# Designing a minibinder for a Pseudomonas oleovorans Fe2OG dioxygenase domain-containing protein

Target sequence: MPRRILFNNVINPLTRVLYQLEQTKMSSIQFAQYTPENTARGNWHHDRDSDITVVVALSDFHKGGGTLVKPQGLGEPFEVPQLPVGHAMLFQGSRTLHKGLEVTEGARNLLVFWSELK

Starting binder: MIKEKIREQAKKNGVKLLSIKDKSEDILEVKFILKNQEVVAKGYYVGDIIFVQTIASKLLEKLAKEVN

Backbone model:
Amino acid sequence: MPRRILFNNVINPLTRVLYQLEQTKMSSIQFAQYTPENTARGNWHHDRDSDITVVVALSDFHKGGGTLVKPQGLGEPFEVPQLPVGHAMLFQGSRTLHKGLEVTEGARNLLVFWSELK
Amino acid sequence: MIKEKIREQAKKNGVKLLSIKDKSEDILEVKFILKNQEVVAKGYYVGDIIFVQTIASKLLEKLAKEVN
């Protein structure tokens, strides 16, 4: 189980050090593919069932598909642009308003880790 | 505040912290050793907390190749 090993050996330690949170427990992993035909043009949302969300980029031959993030409080929204393959975004998905930007060409492939504070 | 908390948690958890540097007024870069690999995390300050915009490591790159 390389995915569970990565979670336990990388994601969990990062969560403790960077967010000063208790250990997280992986609740699910989802493979996702977005194209212009099925792109999620999301509203601003929180992740309901995930305290720590990790999005691993699996492709980089698409256009669009970044993530717009609205910080808590008075901060201005900012964009996390398309990441290189194998780079990941890690954030508190239940507390951070965010939305996926439209994929306008090609296919954006992602691996998403959903986790809960335990 | 946040840098001190990160240093404290790294020490408490036995994590080898290589550096904590401001890359800009709003962006913090933190480097660690995990599983004998350098992990680089960048994030935005949001008050007393940080949004981790990017994690880069060879472990994640290896996972991405295995899934694809």

All structures and effects of substitutions here are computed predictions, not measurements.

## N to E at position 13, K to Q at 35, I to V at 55

With these substitutions, the complex is predicted to form about as readily, so the parent sequence stays. Binder E13 replaces a hydrogen bond to target R16 with a salt bridge, and Q35 hydrogen-bonds to the backbone of target N9. The smaller V55 still reaches target L14 and L90.

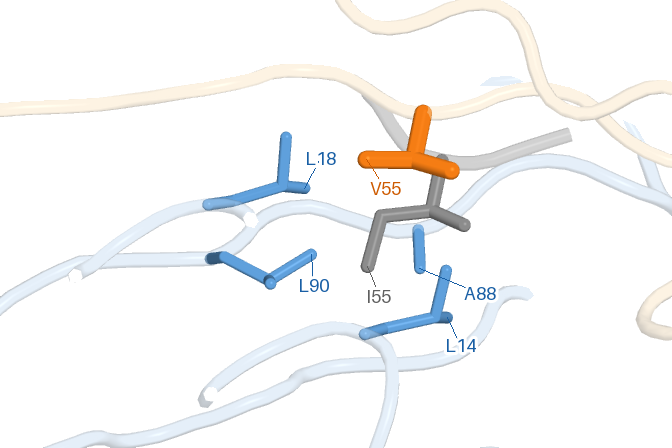
I to V at position 55 near target L14, A88 and L90, with the old side chain gray, the new orange and target residues blue. Each close-up shows one of several predicted models, with close polar atoms joined by dashes; a bond that most other predictions lack is treated as absent in the text.

## K to Q at position 35, A to K at 64

Compared with the parent sequence, this mutant loses predicted affinity and is dropped. Binder Q35 stays against target N9, while K64 only grazes target L58 and V85. Binder N68 loses its hydrogen bond to the L58 backbone, possibly disturbed by the nearby lysine.

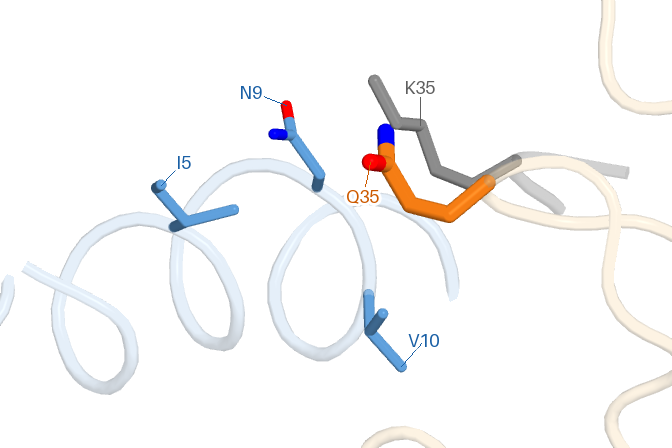
K to Q at position 35, with target I5, N9 and V10.

## Q to H at position 9, A to H at 56, N to T at 68

Predicted affinity decreases, and the parent sequence stands. Both histidines keep the old target partners: V17 and Q20 for H9, H87 for H56. Binder T68 touches target L58 without asparagine's hydrogen bond, one possible cost.

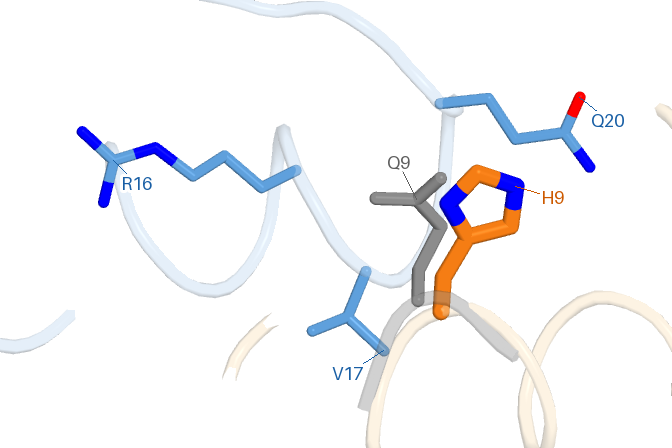
Q to H at position 9, with target R16, V17 and Q20.

## V to D at position 30, I to R at 55

Together, these substitutions appear to strongly disfavor predicted binding and are discarded. Binder D30 largely lets go of target L18. R55 turns to target H87, abandoning L14, L90 and the backbone pairing with A88. Charges probably suit these greasy sites poorly.

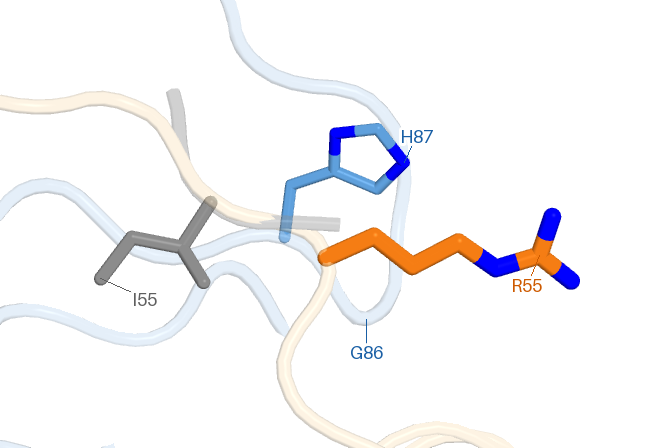
I to R at position 55, with target G86 and H87 and the old binder overlaid on the new pose.

## F to S at position 51, V to W at 52

This mutant's modelled grip is looser, so it is set aside. Binder F51 covers a hydrophobic target patch including V69, F78, V80, M89 and F91, which little S51 hardly reaches. W52 adds contact with target L18, apparently without compensating.

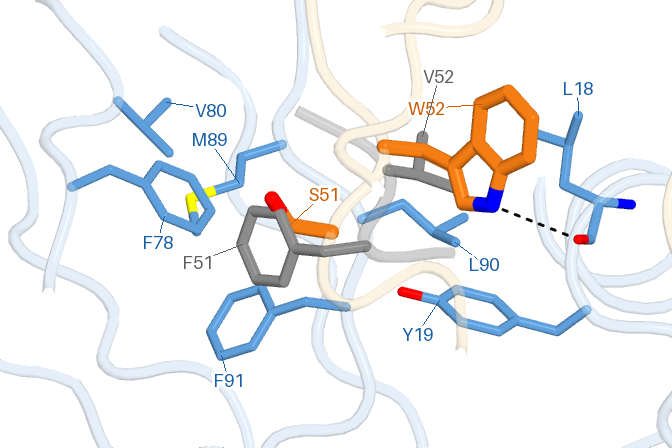
F to S at position 51 and V to W at 52, with target L18, Y19, F78 and F91.

## F to K at position 32, L to A at 34, E to Q at 61

With these substitutions, the complex is expected to form far less readily, and none is kept. Binder K32 gives up target V17 and L18, A34 gives up V10, P13 and L14, and Q61 withdraws from G86. Stripping nonpolar cover from the target helix is the likely cost.

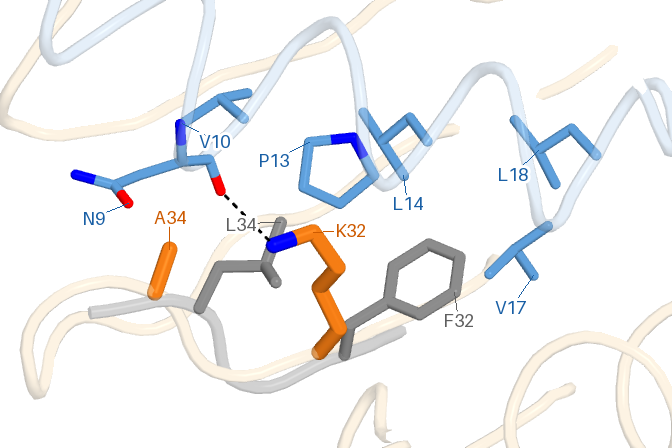
F to K at position 32 and L to A at 34, with target V10, P13, L14 and V17.

## Q to A at position 9, A to K at 41, V to L at 52

This mutant shows lower predicted affinity, leaving the parent sequence in place. Binder A9 loses target V17, and K41 brings a charge beside hydrophobic target L18. Binder L52 moves to target V69, V80, M89 and F91, losing its backbone bonds to Y19 and L90.

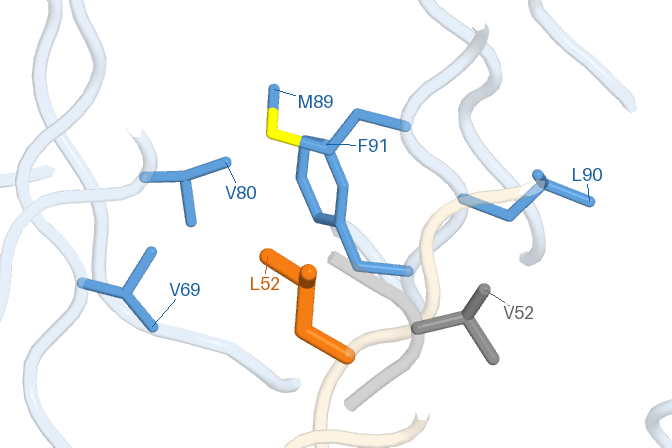
V to L at position 52, with target V69, V80, M89 and F91 and the old binder overlaid on the new pose.

## A to G at position 56, E to K at 61

Computed affinity falls, and the pair is discarded. Binder G56 has no side chain to rest on target H87, and K61 only brushes target G86. Glycine's flexibility may also loosen the end of the binder strand.

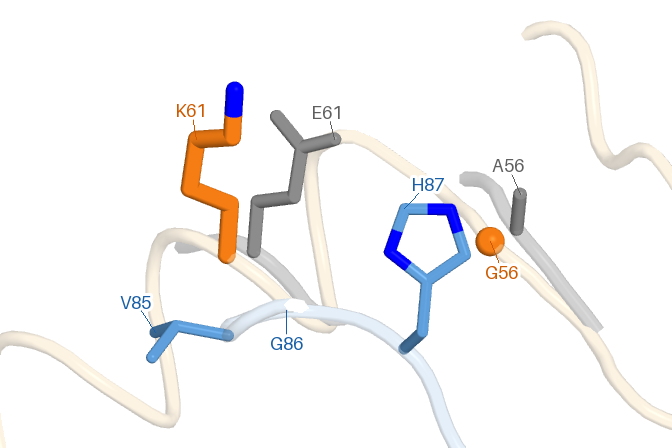
A to G at position 56 and E to K at 61, with target V85, G86 and H87.

## A to H at position 56, E to Q at 61

This pair appears to disfavor predicted binding and is not retained. Binder H56 keeps target H87, while Q61 drifts from target G86. Binder F51 also loses target V69 and T96, but the contacts reveal no clear cause.

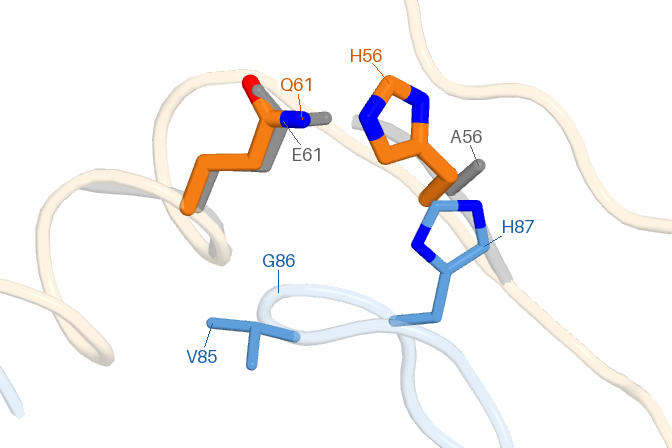
A to H at position 56 and E to Q at 61, with target V85, G86 and H87.

## Q to S at position 53, V to L at 67

The modelled grip is tighter, and this mutant becomes the parent sequence. Binder S53 hydrogen-bonds to target Y19 and L90, taking over from V52, which now meets target V80. This suggests the strand slides by one residue. The longer binder L67 reaches target L111, so either substitution could help.

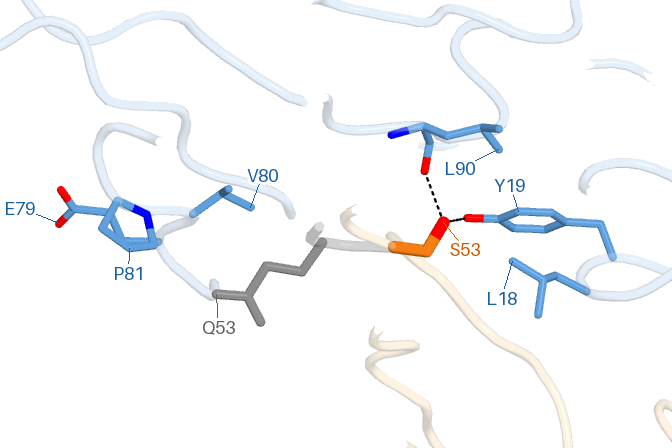
Q to S at position 53, with target Y19, V80 and L90.

## V to I at position 15, A to V at 41, F to I at 51

The complex is predicted to form more readily, and all three substitutions carry forward. Binder I15 trades target V17 for P13, and V41 now reaches target L14 and L18, plausibly filling a hydrophobic gap. Binder I51 loses target V69 but holds P71 and F78, so an aromatic ring seems unnecessary there.

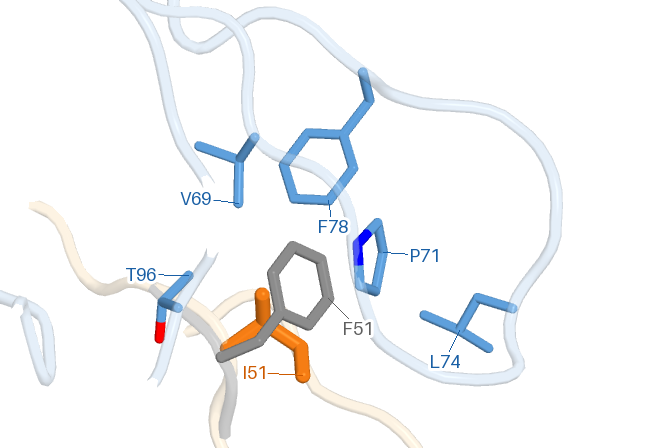
F to I at position 51, with target V69, P71 and F78.

## K to L at position 5, I to L at 55

This mutant gains predicted affinity and replaces the parent sequence. Binder L5 settles against target Q20, which lysine only skims. L55 keeps target L14, L90 and the backbone pairing while nestling against A88, perhaps because leucine's branching fits better.

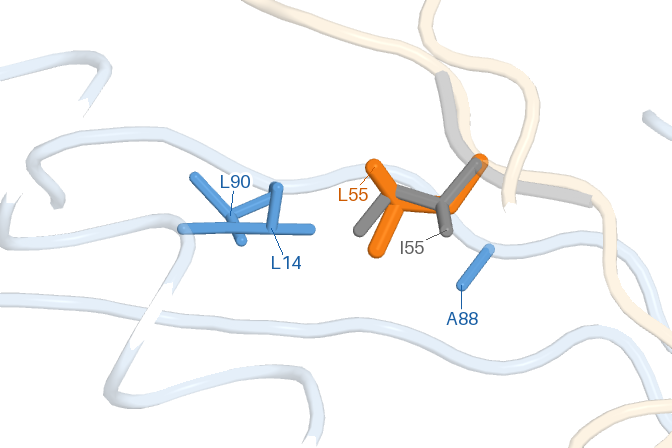
I to L at position 55, with target L14, A88 and L90.

## N to I at position 13, L to Y at 60

Expected affinity drops sharply, so the parent sequence remains. Binder I13 cannot hydrogen-bond to target R16. Y60 leaves target A88 for V10, I11 and F113, possibly forcing a bulky, polar-tipped ring into a site suited to leucine.

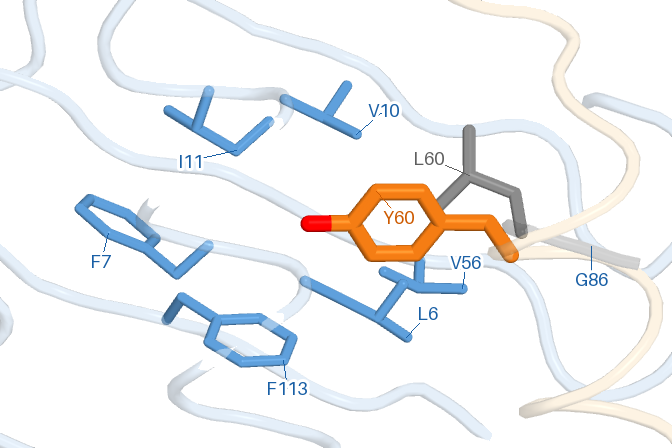
L to Y at position 60, with target L6, V10, I11, V56 and F113.

## L to F at position 59, L to I at 63

These substitutions appear to strongly disfavor predicted binding and are dropped. Binder F59 gains target I5, L6 and V10, but I63 leaves target L111 and F113 for P2. The binder helix may be displaced, since its L60 also loses target A88.

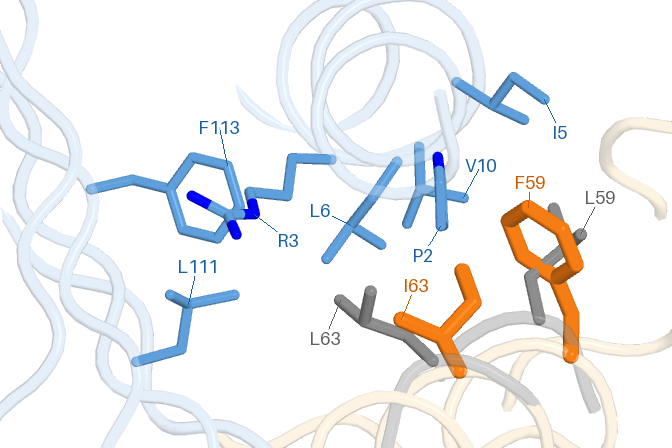
L to F at position 59 and L to I at 63, with target P2, L6, L111 and F113.

## A to F at position 10, Y to I at 44

The computed grip is much looser, and neither substitution is kept. Binder I44 retains target F78. F10 reaches target V17 while binder L5, I15 and F32 lose contacts, hinting at crowding by the new ring.

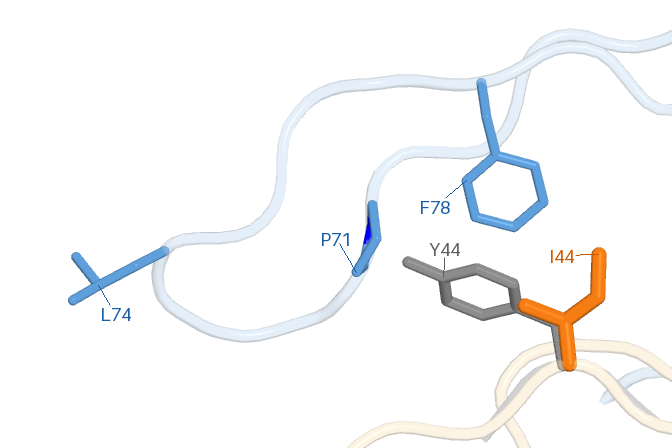
Y to I at position 44, with target P71, L74 and F78.

## L to F at position 34, E to M at 66

The complex is expected to form far less readily, so the parent sequence holds. Binder F34 keeps target P13 and L14 but loses V10. M66 picks up target P2 while binder L63 loses target F113. Either substitution could upset a close fit.

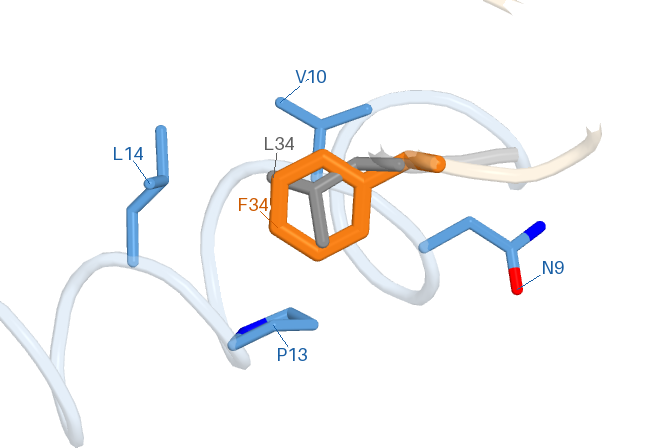
L to F at position 34, with target V10, P13 and L14.

## What the predictions favor

The best design carries L5, I15, V41, I51, S53, L55 and L67. Its modelled interface is confident, and its predicted binding far exceeds the starting binder's.

Final binder: MIKELIREQAKKNGIKLLSIKDKSEDILEVKFILKNQEVVVKGYYVGDIIIVSTLASKLLEKLAKELN

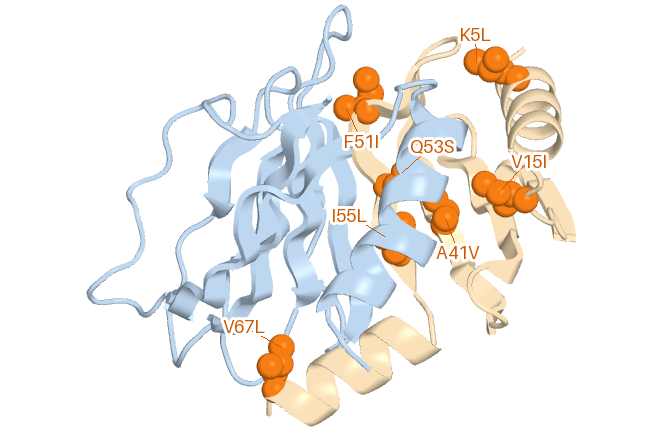
The final complex, with the target pale blue, the binder pale orange and substituted side chains as orange spheres.

Because substitutions come in groups, preferences at single positions are inferences. The predictions favor a binder strand pairing with target L90 and A88 through small, polar S53 and aliphatic L55. Beside them, binder Y44, I51 and V52 cover the hydrophobic patch around target F78.

Nonpolar binder F32, L34, V39 and V41 cover the target helix from V10 to V17, while leucines at 60, 63 and 67 meet target L6, V56, L111 and F113. At the edges, the predictions favor a hydrogen-bonding side chain at binder 13 for target R16, and N68 for the target L58 backbone.

They argue against charges at binder 30, 32, 41 and 55, very small side chains at 34 and 51, and new aromatic bulk at 10, 34, 52, 59 and 60.